Client: The target is Dinitrogenase iron-molybdenum cofactor biosynthesis domain-containing protein, from Eubacteriales.

Its sequence: MDNKLTRVNLAEGVPEVGTYKAAVASSDGIVVNQHFGRADTFYIYEVAGAGSYRFLETRTASPICNGGNHNEEKLCSNISKFKDCKYIIVSRIGMGAANRMEQFGVTPMELPGMIEESLGKLITYEQLQHLF

The starting minibinder: MTERQKELLKELRRKNKDKLKKYRKELKKLRKLVEKTKDDEEYEEYKKEIKKVLKRLKRMIYDFIQ

Consultant: All structures and binding outcomes here are computed predictions, not assay measurements.

Client: What do the binder replacements R31Y and Y62W do?

Consultant: Predicted binding is greatly reduced. Binder Arg31 and Tyr62 originally hydrogen-bond to the target backbone at Phe132 and Glu110, respectively, and Tyr62 rests against target Met109 and Tyr125. The candidate has no reliable placement. Either new ring could disrupt a hydrogen bond, but their effects cannot be separated.

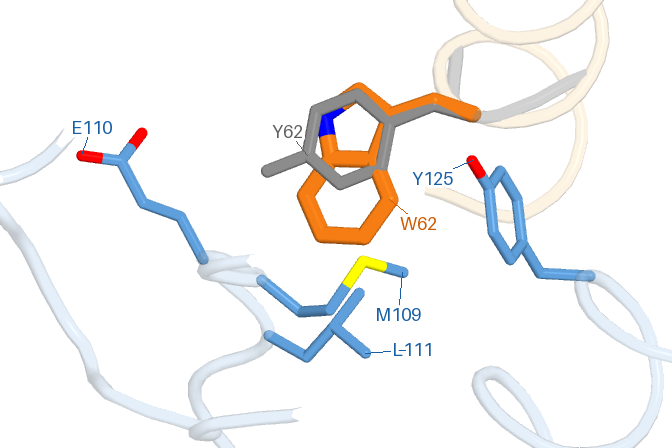
Y62W beside target Met109, Glu110, Leu111 and Tyr125, with the old side chain gray, the new orange and target residues blue. Here and below, any dashes link polar atoms that lie close in one sampled model; the discussion ignores those that don't recur across predictions.

Client: And K58N, in helix 3?

Consultant: The predicted effect is strongly negative. Binder Lys58 lies against target Tyr125 and Gln129, whereas asparagine yields no dependable complex. It may be too short to supply the same packing.

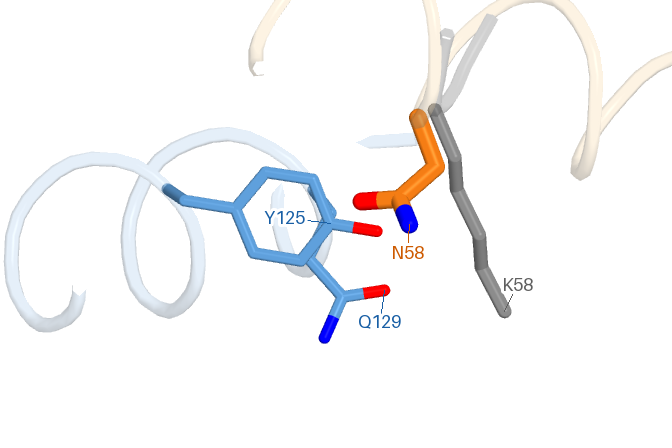
K58N with target Tyr125 and Gln129.

Client: What about L20N, in helix 2?

Consultant: Predicted binding is essentially unchanged. Leucine contacts target Phe132 and asparagine only grazes it, suggesting that this contact is dispensable. The starting sequence remains the best design so far.

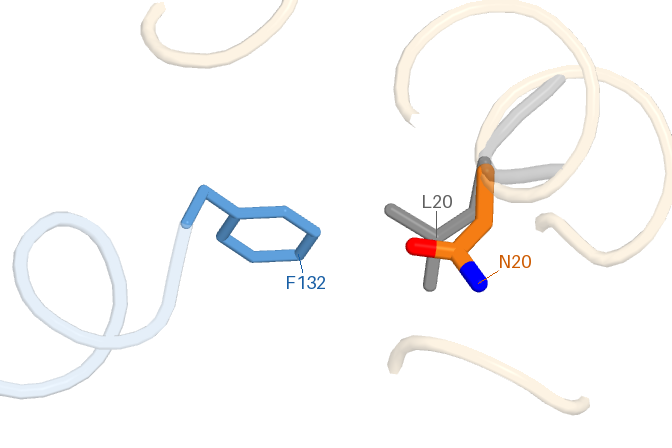
L20N with target Phe132.

Client: How does L27M fare, further along that helix?

Consultant: Predicted affinity decreases. Leucine brushes target Phe132, while methionine makes no lasting contact. Binder Gln66 also loses its hydrogen bond to target Glu110, so the effect may be indirect.

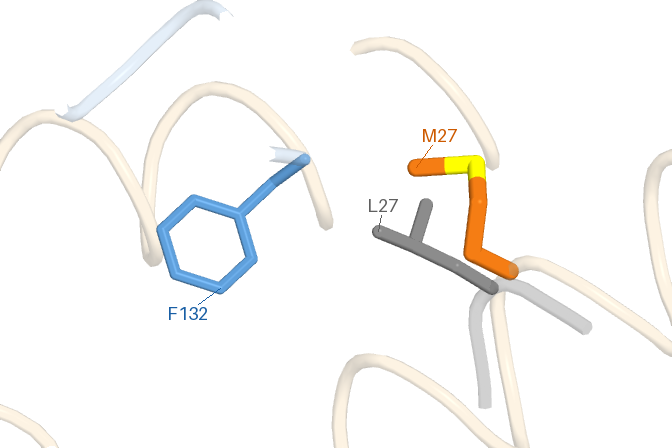
L27M with target Phe132.

Client: What happens with I61M and Q66L?

Consultant: They are predicted to impair binding severely, leaving no credible bound arrangement. Binder Ile61 normally nestles among target Tyr125, Leu128, Gln129 and Phe132, while terminal Gln66 bonds to the target's Glu110 backbone. Leucine's side chain cannot make that bond, and flexible methionine may fit less snugly.

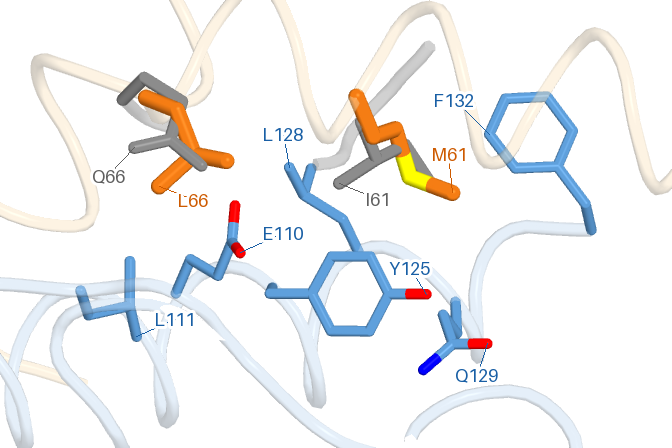
I61M and Q66L with target Glu110, Leu111, Tyr125, Leu128, Gln129 and Phe132.

Client: And L8V in helix 1, with L57F in helix 3?

Consultant: The modelled interface deteriorates sharply. The smaller Val8 keeps target Thr124 but loses Leu128. Binder Phe57 keeps target Phe132 and adds Gln129, while binder Leu12 and Ile61 lose Phe132. Some contacts form elsewhere, but the larger ring may crowd its neighbours. Either replacement could contribute.

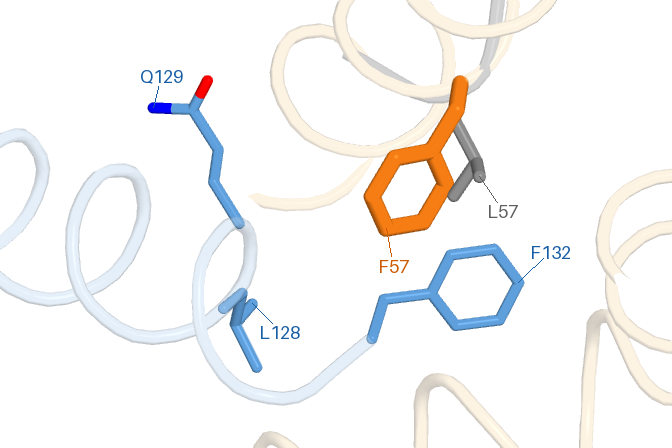
L57F with target Leu128, Gln129 and Phe132.

Client: What about L8F with R31D?

Consultant: Predicted affinity decreases steeply, and the binder's placement becomes uncertain. Phenylalanine may be too bulky where Leu8 meets target Thr124 and Leu128. Aspartate cannot donate Arg31's hydrogen bond to target Phe132, and that terminal residue's carboxylate may repel it.

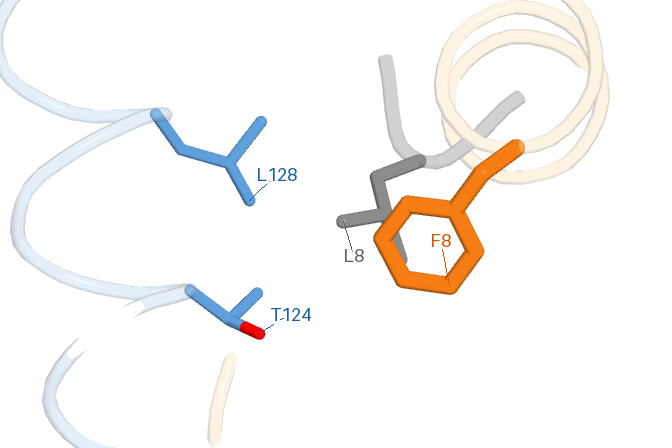
L8F with target Thr124 and Leu128.

Client: What does K58D do?

Consultant: It is predicted to improve binding, making this the best design so far. Aspartate gives up lysine's contact with target Tyr125, but stays against Gln129, hydrogen-bonds to it and forms a salt bridge with target Arg7. Since the similarly sized asparagine fares poorly, negative charge probably matters. Binder Val34 and Ile50 also gain contact with target Leu5, and binder Lys47 with target Leu10.

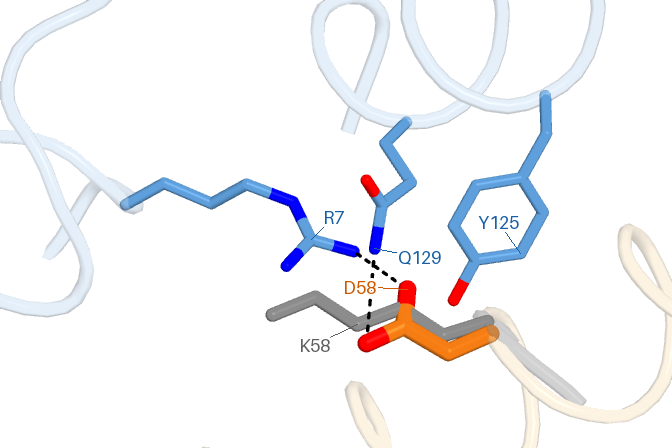
K58D with target Arg7, Tyr125 and Gln129.

Client: With Asp58 carried forward, how does L57I fare?

Consultant: Predicted binding is reduced. The binder sits differently, with Ile57 meeting target Thr124 where leucine meets Phe132. Isoleucine branches closer to the backbone, which may alter packing in this sequence.

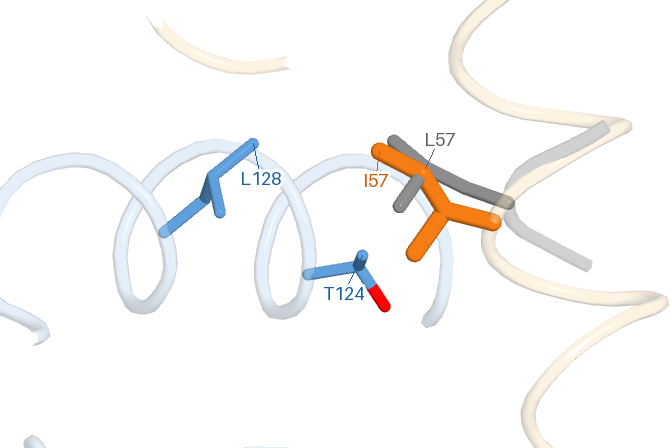
L57I with target Thr124 and Leu128.

Client: And K36E with Y43F?

Consultant: This candidate's predicted effect is strongly negative, with no trustworthy placement. Beforehand, binder Lys36 in helix 2 has no stable target contact, and Tyr43 in helix 3 only skims target Leu5. These contacts do not explain the loss.

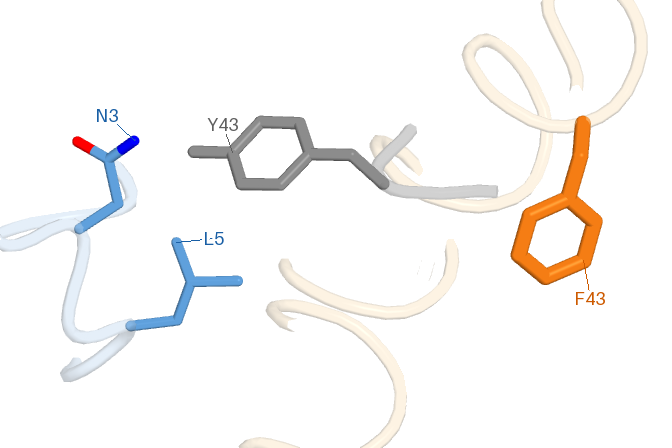
Y43F with target Asn3 and Leu5.

Client: What about K51E and D58P, both in helix 3?

Consultant: Predicted binding is much reduced, and no convincing complex emerges. Binder Lys51 otherwise leans on target Leu10, and Asp58 engages target Arg7 and Gln129. Proline removes that carboxylate and can distort a helix, though the charge reversal at 51 may also matter.

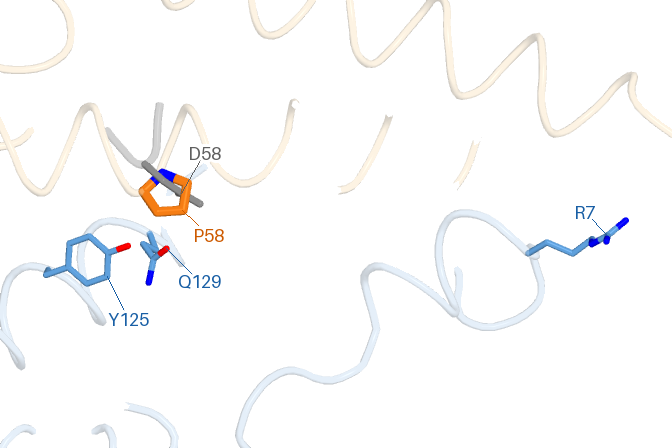
D58P with target Arg7, Tyr125 and Gln129.

Client: How do K47V and K48D fare, earlier in that helix?

Consultant: The pair is predicted to impair binding greatly, leaving the binder's position unresolved. Binder Lys47 reaches target Leu5 and Leu10, which shorter valine might miss. Lys48 has no persistent target contact, but aspartate there could weaken the helix.

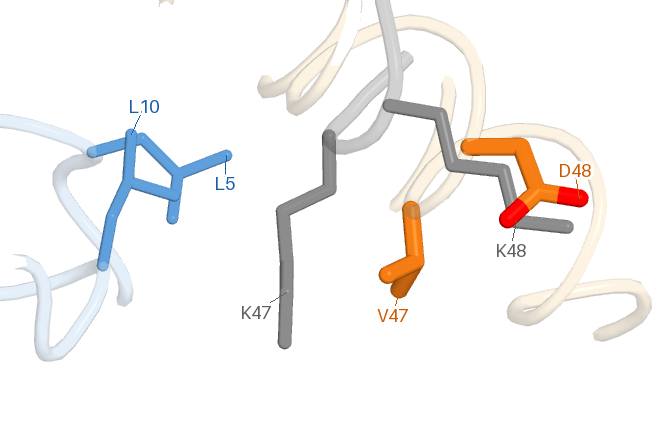
K47V and K48D with target Leu5 and Leu10.

Client: And L8F with F64V?

Consultant: Predicted affinity decreases sharply, without a reliable bound structure. In the best design so far, binder Leu8 touches target Thr124 and binder Phe64 covers target Leu128. Enlarging one and shrinking the other may spoil the fit, although both stay hydrophobic.

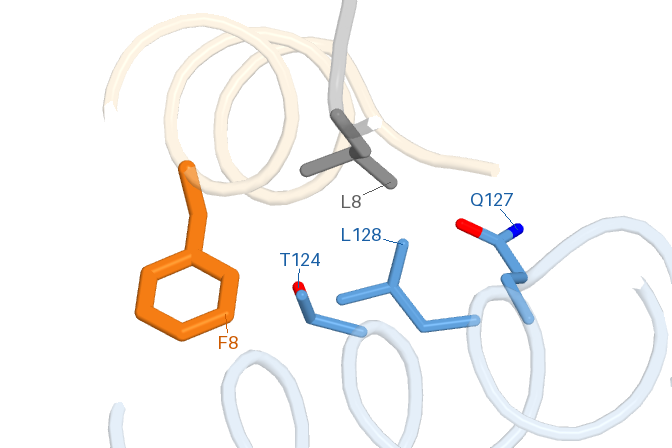
L8F with target Thr124, Gln127 and Leu128.

Client: What comes of E3A with K48D?

Consultant: The predicted effect is strongly negative, and placement is again uncertain. Neither binder Glu3, in helix 1, nor Lys48 steadily touches the target, so direct contacts offer no explanation.

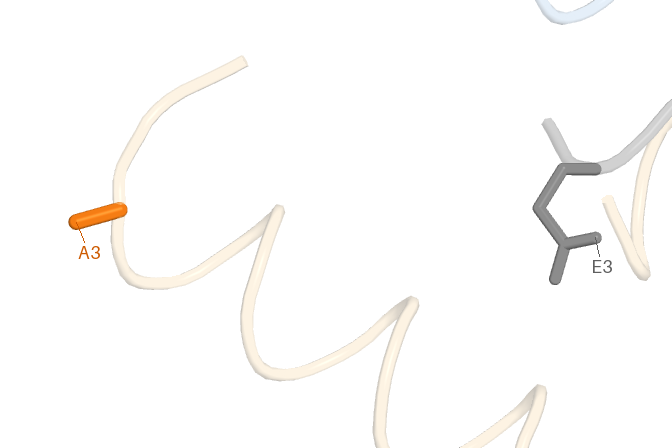
E3A, with no target residue near enough to draw.

Client: What about Y43F together with L57I?

Consultant: The modelled interface improves, and both replacements join the best design so far. Binder Phe43 loses tyrosine's faint contact with target Leu5, while Ile57 retains leucine's packing against target Phe132. L57I alone reduces predicted binding, as does Y43F paired with K36E, so the benefit seems to depend on context. The contacts do not reveal why.

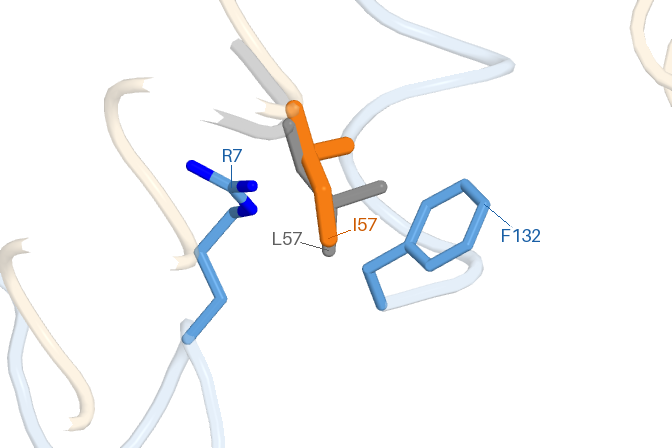
L57I with target Arg7 and Phe132.

Client: From there, what do K47V and L54Q do?

Consultant: Predicted affinity decreases. Binder position 47 now lacks stable target contact with either side chain. Leu54, in helix 3, presses against target Phe132, which polar glutamine hardly reaches. Lost hydrophobic packing is a plausible cause, though this candidate does not isolate it.

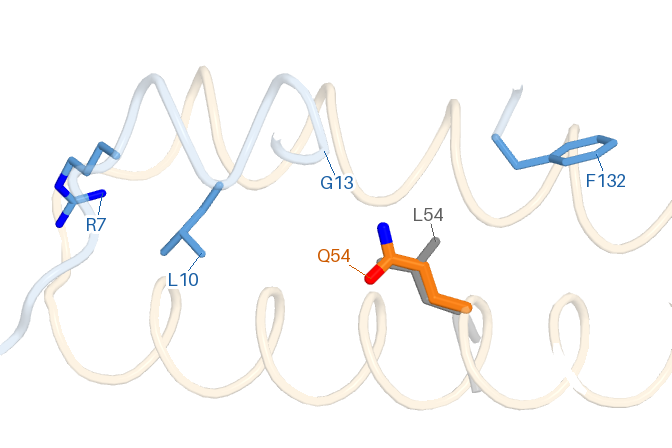
L54Q with target Arg7, Leu10, Gly13 and Phe132.

Client: And I57F?

Consultant: The modelled interface deteriorates greatly. Phenylalanine still touches target Phe132, but the binder shifts: its Leu8 leaves target Thr124 and Leu128, and its Arg31 loses the bond to Phe132. As with the earlier Phe57 candidate, the ring seems too large to preserve the other contacts.

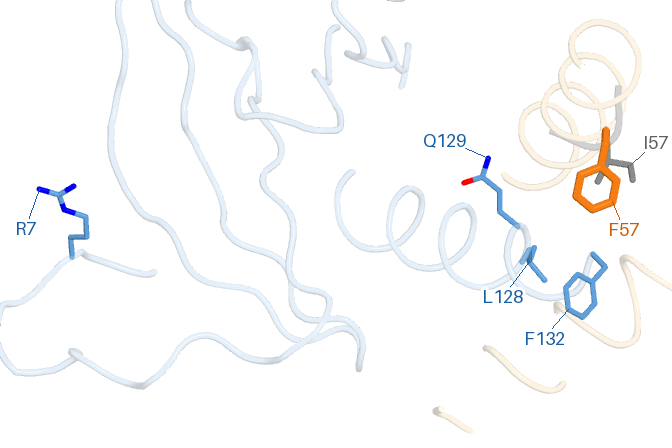
I57F with target Arg7, Leu128, Gln129 and Phe132.

Client: Which design is best overall?

Consultant: The candidate carrying Y43F, L57I and K58D. Its predicted binding is greatly improved over the start, and its interface is modelled with confidence.

Its sequence: MTERQKELLKELRRKNKDKLKKYRKELKKLRKLVEKTKDDEEFEEYKKEIKKVLKRIDRMIYDFIQ

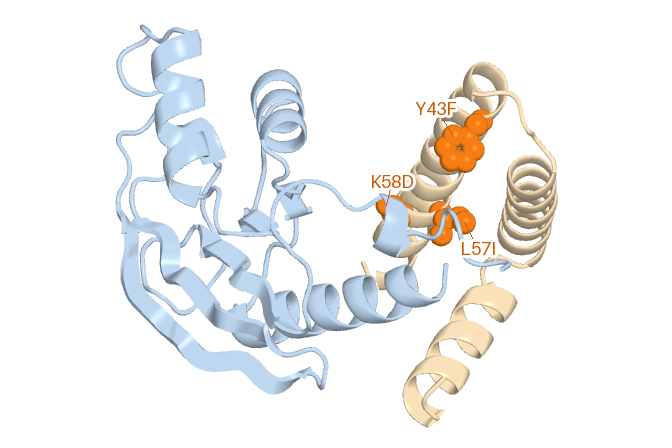
The whole final complex, with the target pale blue, the binder pale orange and side chains that differ from the start as orange spheres.

Client: What does this target want from a binder?

Consultant: The predictions favor hydrophobic coverage of the target's last helix and terminal Phe132. Binder Leu8, Ile61, Phe64 and Ile65 cover the face bearing target Thr124, Tyr125 and Leu128, while binder Leu12, Leu54 and Ile57 gather around Phe132. Nearby position 20 tolerates polar asparagine.

Around that core, they favor aspartate at binder position 58, hydrogen-bonded to target Gln129. Its salt bridge to target Arg7 appears on introduction but is not evident in the final model. Binder Arg31 and Tyr62 supply hydrogen bonds to the target backbone, and Ile57 is favored only alongside Phe43.

They disfavor phenylalanine at 57, asparagine at 58 and methionine at 27. Paired replacements also suggest caution with proline at 58, a polar residue at 54, resizing Leu8, and altering charges even away from the interface.